A binder for this site on a Clostridiaceae NUDIX hydrolase faces a mixed chemical problem: it must cover greasy side chains while accommodating the charged ones around them. Our binder is a nanobody, numbered sequentially along its chain. Every structure and outcome here is a computed prediction, unconfirmed by experiment.

The target: MKEIIKSKEQVYQGKIFNVERVLVELPNGQDGIRDILRHPGAVAILAVNDHNEILMEKQYRTALDRVIFEIPAGKVDPGEEKASTAIRELEEETGFTTQNIELLGDVALAAGYSDEVISIYLAKDLVAGSDKPDDDEFLEWEFIPKDMVMELIRSNFIQDSKTICAMLYFEMRMKL

The starting nanobody: EVQLVESGGGLVQAGGSLRLSCVASGISLEDNLNAWYRQPPGNERDWVATINRDTPAYADSVKGRFTVSRDNAKNTLYLQMNSLEPEDTATYYCWDWLRSIWGQGTLVTVSS

The two are predicted to dock like this:
């Protein structure tokens, strides 16, 4: 069932990801072409306060041409530990930090053409950082009651996959 | 210039009804997510209801008693509150998701 790589060619090099065209030998011996998006990986942070509210951001997504509602996320830098990335991105985007962070799970977002995996972290016991204005004033955030977030997913207002997956993992953990 | 203004609060006996209004100016409520929240005295602000286009959703505590609606021609969000209970006493706020704007609130007091 494995596809054997015969050749690779990088056909796009971007700031966020690269695209490779891969020639493969299929199990039946015929050739196939796979255009693969190579991504360094990302983290997402489900930050929950003591009142069972979820930290949510509004972000304009050029690819969707609209503002969407999602949890904080950031790209993993080369050599950086994912848990450290999650803490750093949470602080940079919201000013909150924590010593209580744990992995909820890894999600392959679009396995048909991309190797991007997002590692989803649960952050609790949030501590407000210093009150400094900076570039993250372009990211608006609010704490939203958990039950409201679940209803926004049910009604398809929240369509962001990492957010939906994070809430699924969170709900499953609460039941255990 | 952008404002949400709530009205319709007041004193009502348990079992009674009130209709709250939230008039928006400077923004359109059409095709937007709007919500009602409430803040009981001495407590945190709690979610009450949302409306996403024509689809409402409700907190369990008000389900079956409250109805959220929107009149796009009047650019107004409504909350119909029936079978009111003393625990419904709160300042009620409307909220606009797109602009992250809150109204100033309207006080509802439900006497036993």
């Amino acid at each position: 069932m494995k596809e054997i790589i015969k050749s690779k060619e990088q056909v796009y090099q971007g700031k966020i990801f690269n695209v490779e065209r891969v020639l493969v030998e299929l199990p039946n011996g015929q050739d196939g072409i796979r255009d693969i998006l190579r991504h360094p990986g990302a983290v997402a942070i489900l930050a929950v306060n003591d009142h069972n509210e979820i930290l949510m951001e509004k972000q304009y997504r050029t690819a969707l041409d609209r503002v969407i509602f999602e949890i904080p996320a950031g790209k993993v830098d080369p050599g950086e530990e994912k848990a450290s990335t999650a803490i750093r991105e949470l602080e940079e985007e919201t000013g909150f930090t924590t010593q209580n962070i744990e992995l909820l799970g890894d999600v392959a977002l679009a396995a048909g053409y991309s190797d991007e995996v997002i590692s989803i972290y649960l952050a609790k016991d949030l501590v407000a950082g210093s009150d400094k204005p900076d570039d993250d004033e372009f990211l608006e955030w609010e704490f939203i009651p958990k039950d409201m977030v679940m209803e926004l997913i049910r009604s398809n207002f929240i369509q962001d996959s990492k957010t939906i997956c994070a809430m699924l993992y969170f709900e499953m953990r609460m039941k255990l | 210039e952008v404002q949400l203004v709530e009205s319709g609060g007041g004193l009502v006996q348990a079992g009674g009804s009130l209709r709250l209004s939230c008039v928006a100016s400077g923004i359109s409520l059409e095709d937007n997510l709007n919500a009602w929240y409430r803040q009981p005295p001495g407590n945190e602000r709690d979610w009450v209801a949302t409306i996403n286009r024509d689809t409402p959703a409700y907190a369990d505590s008000v389900k079956g008693r409250f109805t959220v609606s929107r009149d796009n021609a009047k650019n107004t969000l409504y909350l119909q509150m029936n079978s009111l209970e003393p625990e419904d006493t709160a300042t009620y706020y409307c909220w606009d998701w797109l602009r992250s704007i809150w109204g100033q609130g309207t006080l509802v007091t439900v006497s036993s």

Initially, the binder's L33 in CDR1 touches the target's L152 and F157, while framework residues Y37 and W47 lie against helical M148. In CDR3, W97 rests among the target's K58, V67, I68, F69 and F157. Each design modifies the working design, the best so far.

## Positions 52 and 99

Do N to T at position 52 (CDR2) and R to A at position 99 (CDR3) undermine the predicted interface? No, they build on it, and both are kept. T52 still touches the target's F157, and the binder's T55 now meets S155, though some framework contacts fade. Position 99 only grazes the target's K58, but removing a positive charge near that lysine may help.

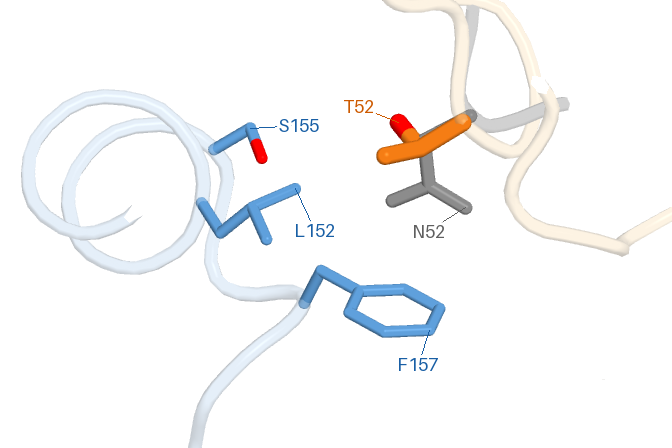
N to T at position 52 near L152, S155 and F157, with the old side chain gray, the new one orange and target residues blue. In every panel, a dashed line is a polar contact in that particular model; some don't hold up in repeat predictions, and the text doesn't count them.

## Positions 33 and 98

Are L to I at position 33 and L to N at position 98 predicted to strengthen binding? No, it appears far weaker. I33 keeps leucine's partners, but polar N98 gives up the target's V67, and W97 loses I68. Poorer hydrophobic packing around CDR3 is a plausible cause.

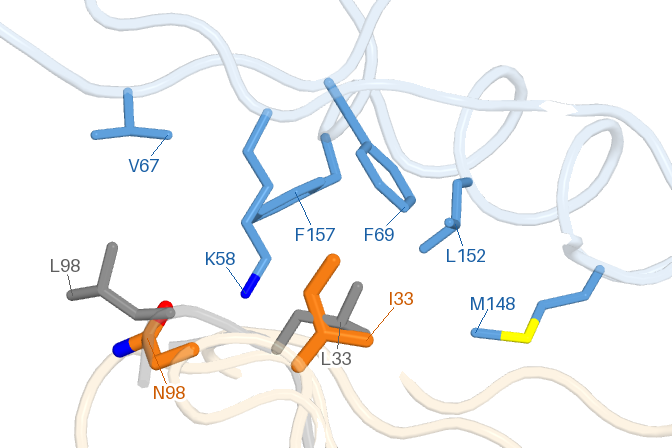
L to I at position 33 and L to N at 98, with K58, V67, L152 and F157.

## Aromatic swaps in two loops

What's the likely effect of T to F at position 52, T to N at 55, W to F at 97 and L to I at 98? A large predicted loss in binding. I98 no longer reaches the target's V67, while the other three keep their partners. Smaller F97 may fill its space less completely, but no single mutation can be blamed.

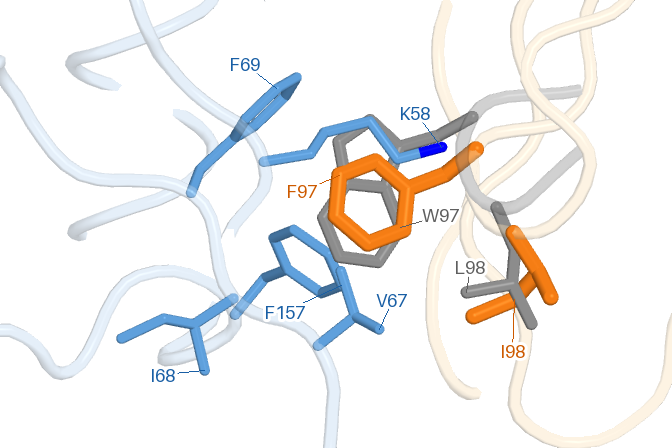
W to F at position 97 and L to I at 98, with K58, V67, I68, F69 and F157.

## CDR2 and position 98

With T to F at position 52, T to K at 55, P to V at 56 and L to G at 98, should we expect improvement? No, expect a steep decline. The binder shifts, K55 trades the target's S155 for F157, and G98 loses contact. W97 loses V67, I68 and its backbone hydrogen bond to K58. The binder's D60 also approaches the target's E151, pairing negative charges.

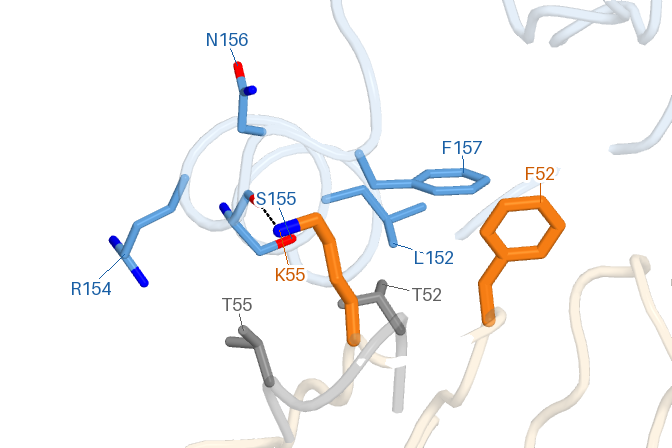
T to F at position 52 and T to K at 55, with R154, S155 and F157.

## All three loops

Do L to F at position 33, T to N at 52, W to F at 97 and L to I at 98 undermine the working design? Yes, severely, by the prediction. No reliable binding arrangement emerges, so there are no new contacts to interpret. Reshaping both 33 and 97, which share the target's F157, may be too disruptive.

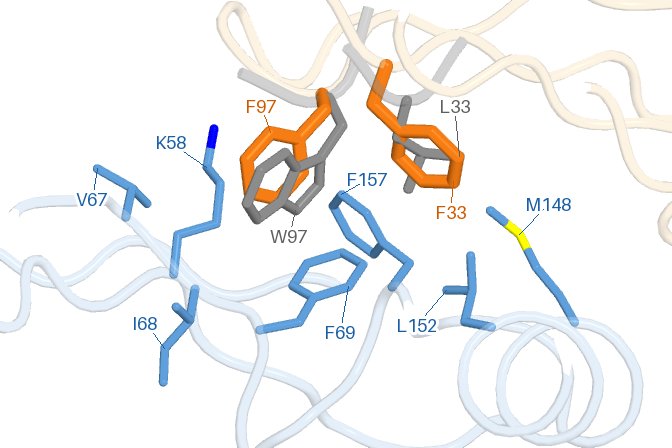
W to F at position 97 and L to F at 33, with F69, L152 and F157.

## Position 100

Is S to Y at position 100 in CDR3 predicted to tighten binding? No, it appears much weaker. Serine hydrogen-bonds to the target's K58 and E140; tyrosine instead presses against these and F69, W141 and E142. W97 loses its bond to K58 and L98 leaves V67, suggesting that the ring crowds the loop.

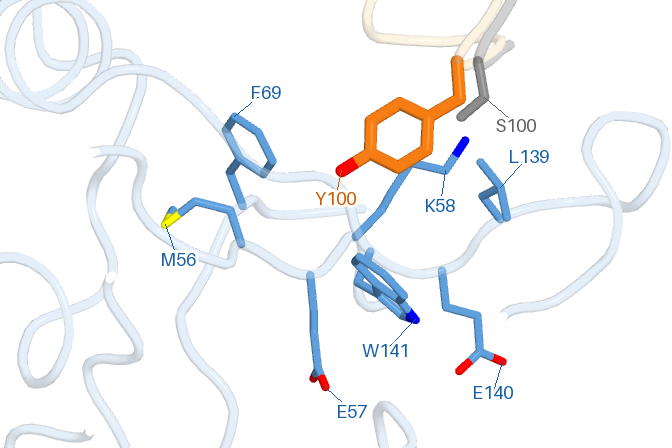
S to Y at position 100, with K58, F69, E140 and W141.

## Position 57

What should come of A to G at position 57 in CDR2? Likely a gain in binding, and it joins the working design. Alanine's methyl touches the target's E151, which glycine barely reaches. The binder's W47 regains E151, and P56's backbone hydrogen-bonds to the target's R154. Removing the methyl probably lets the loop settle against the helix.

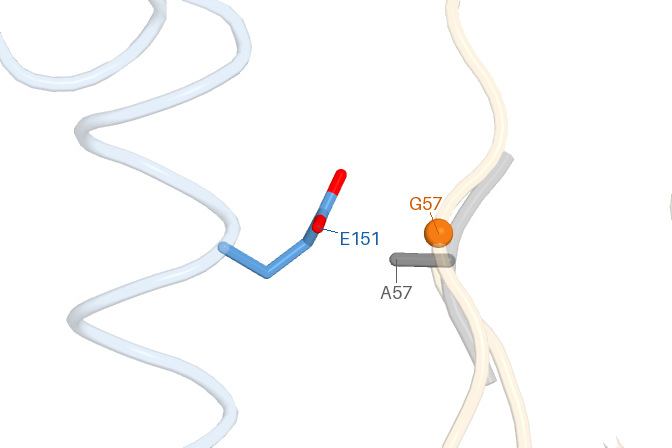
A to G at position 57, beside E151.

## Positions 30 and 55

Should E to D at position 30 (CDR1) and T to I at 55 improve the binder? No, expect no meaningful change. Neither acid steadily touches the target, and isoleucine meets its S155 just as threonine does. The working design stays as it is.

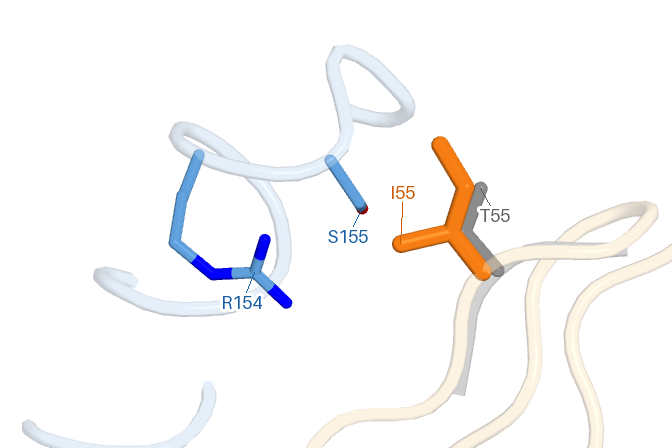
T to I at position 55, with R154 and S155.

## CDR2 and CDR3 together

Do T to I at position 50, P to G at 56, L to K at 98 and S to K at 100 undermine predicted binding? Yes, heavily. I50 extends from the target's M148 to E151 and L152, and K100 forms a salt bridge with E142. But K98 abandons V67, W97 loses I68 and W95 loses M148. The added contacts apparently cannot repay that lost packing.

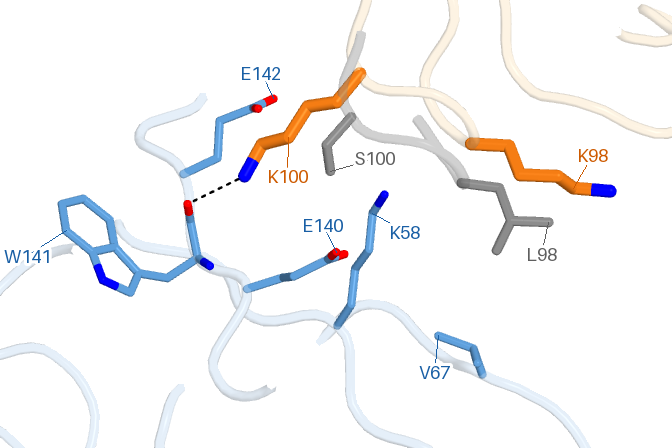
S to K at position 100 and L to K at 98, with K58, V67 and E142.

## Positions 33 and 97

Are L to M at position 33 and W to T at 97 predicted to bind the target more strongly? No, far more weakly. M33 adds the target's M148, but T97 keeps only F69 and the backbone bond to K58. Threonine is probably too small to replace tryptophan's broad ring.

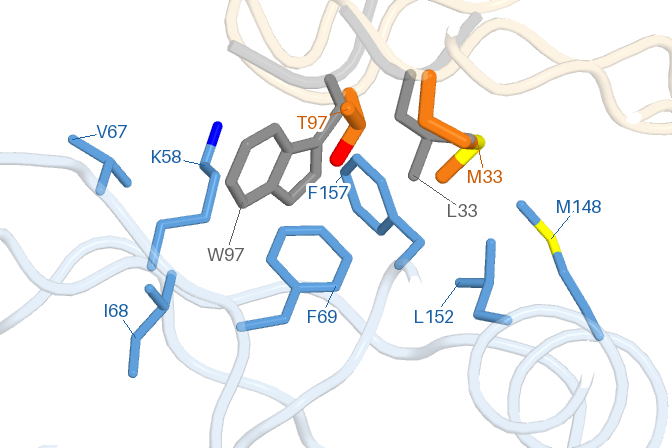
W to T at position 97 and L to M at 33, with V67, F69, M148 and F157.

## Position 55

What's the likely effect of T to I at position 55 alone? No real change in predicted binding, so it is not adopted here. Either side chain rests on the target's S155, suggesting that threonine's hydroxyl is dispensable.

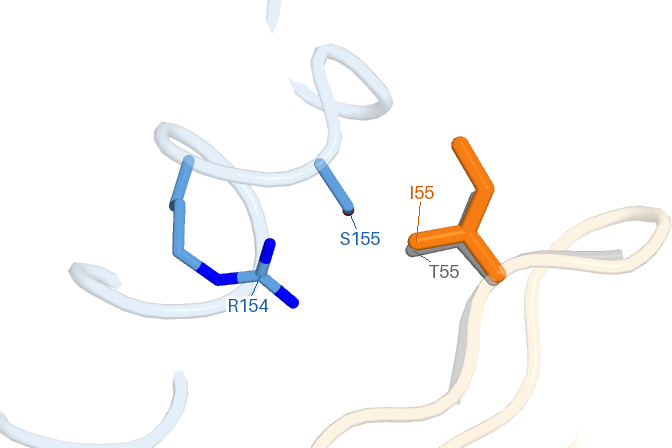
T to I at position 55, beside R154 and S155.

## Positions 52 and 100

If we introduce T to S at position 52 and S to A at 100, should we expect improvement? No, expect a decline. S52 keeps the target's F157 and gains a hydrogen bond to S155, but A100 has no hydroxyl for K58, E140 or E142. That loss may matter, as may the binder's D60 nearing the target's like-charged D147.

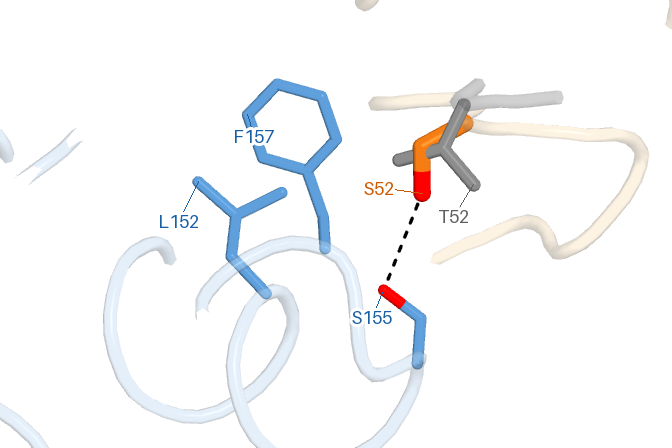
T to S at position 52, with L152, S155 and F157.

## Positions 33, 52, 95 and 97

Do L to W at position 33, T to I at 52, W to R at 95 and W to N at 97 undermine the modelled interface? Yes, badly. The binder shifts as W33 spreads onto the target's F69, I144 and M148. R95 trades packing for a salt bridge with E142 but sits near positive K58, and N97 retains only its backbone bond. A tryptophan in CDR1 seemingly cannot replace those in CDR3.

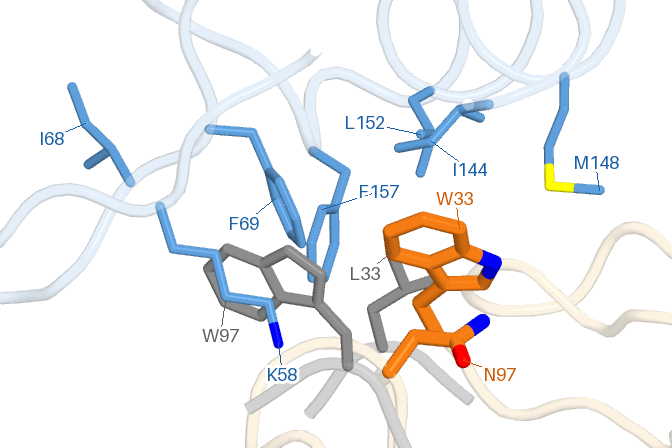
L to W at position 33 and W to N at 97, with F69, I144, M148 and F157.

## Positions 30, 53, 55 and 99

Are E to D at position 30, R to G at 53, T to I at 55 and A to P at 99 predicted to strengthen binding? Yes, it appears stronger, and all four are kept. T52 gains a hydrogen bond to the target's S155, while L98 and S100 lose theirs to K58. Since D30 and I55 changed little earlier, G53 or P99 probably contributes. Neither steadily touches the target, so loop shape may be the reason.

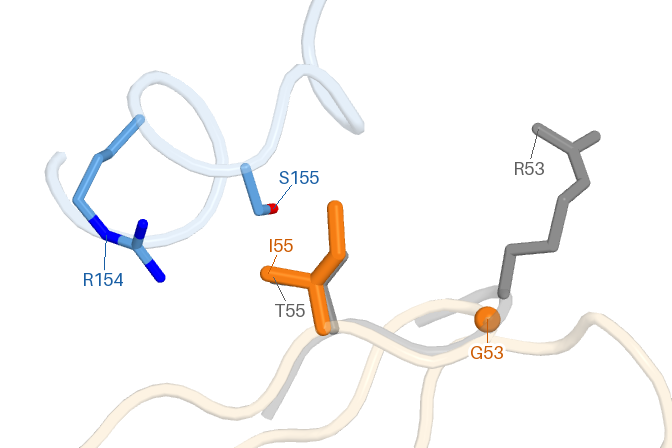
T to I at position 55 and R to G at 53, with R154 and S155.

## Positions 55, 57, 97 and 98

What should follow from I to T at position 55, G to S at 57, W to F at 97 and L to M at 98? Likely a large loss in binding. S57 hydrogen-bonds to the target's E151, but T52 and P56 lose their bonds to S155 and R154. M98 keeps V67, whereas F97 loses both V67 and I68. Either loop could be responsible.

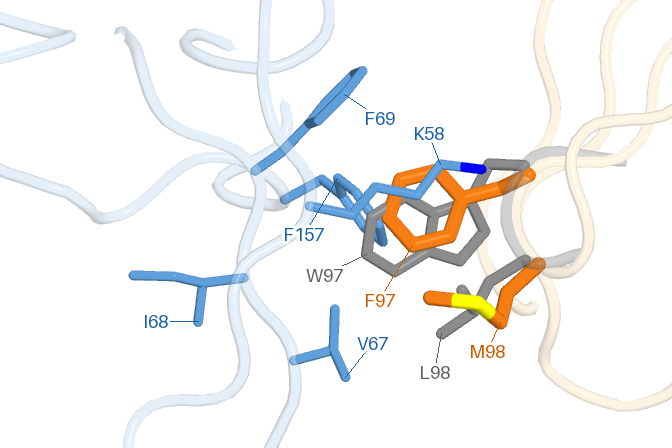
W to F at position 97 and L to M at 98, with K58, V67, I68 and F69.

## What this target wants

The best design carries D30, T52, G53, I55, G57 and P99, and is predicted to bind far better than the start: EVQLVESGGGLVQAGGSLRLSCVASGISLDDNLNAWYRQPPGNERDWVATITGDIPGYADSVKGRFTVSRDNAKNTLYLQMNSLEPEDTATYYCWDWLPSIWGQGTLVTVSS

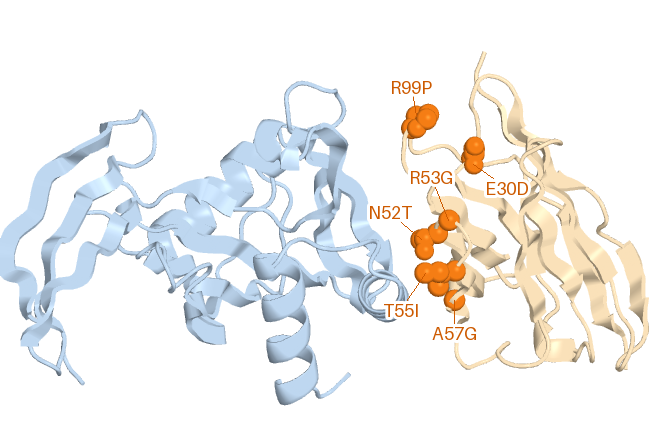
The whole final complex, with the target pale blue, the binder pale orange and changed side chains as orange spheres.

The predictions favor a hydrophobic core: the binder's W97 among the target's V67, I68, F69 and F157, L98 on V67, L33 on L152 and F157, and Y37, W47, T50 and W95 around M148. Designs replacing L33, W97 or L98 all fare much worse, though always with other mutations present.

Around that core, they favor small residues: threonine at 52 for the target's S155 and F157, glycine at 57 beside E151, and serine at 100 for E142. Position 55 accepts threonine or isoleucine. They argue against bulk at 100, shrinking W97, and trading hydrophobic packing for new salt bridges.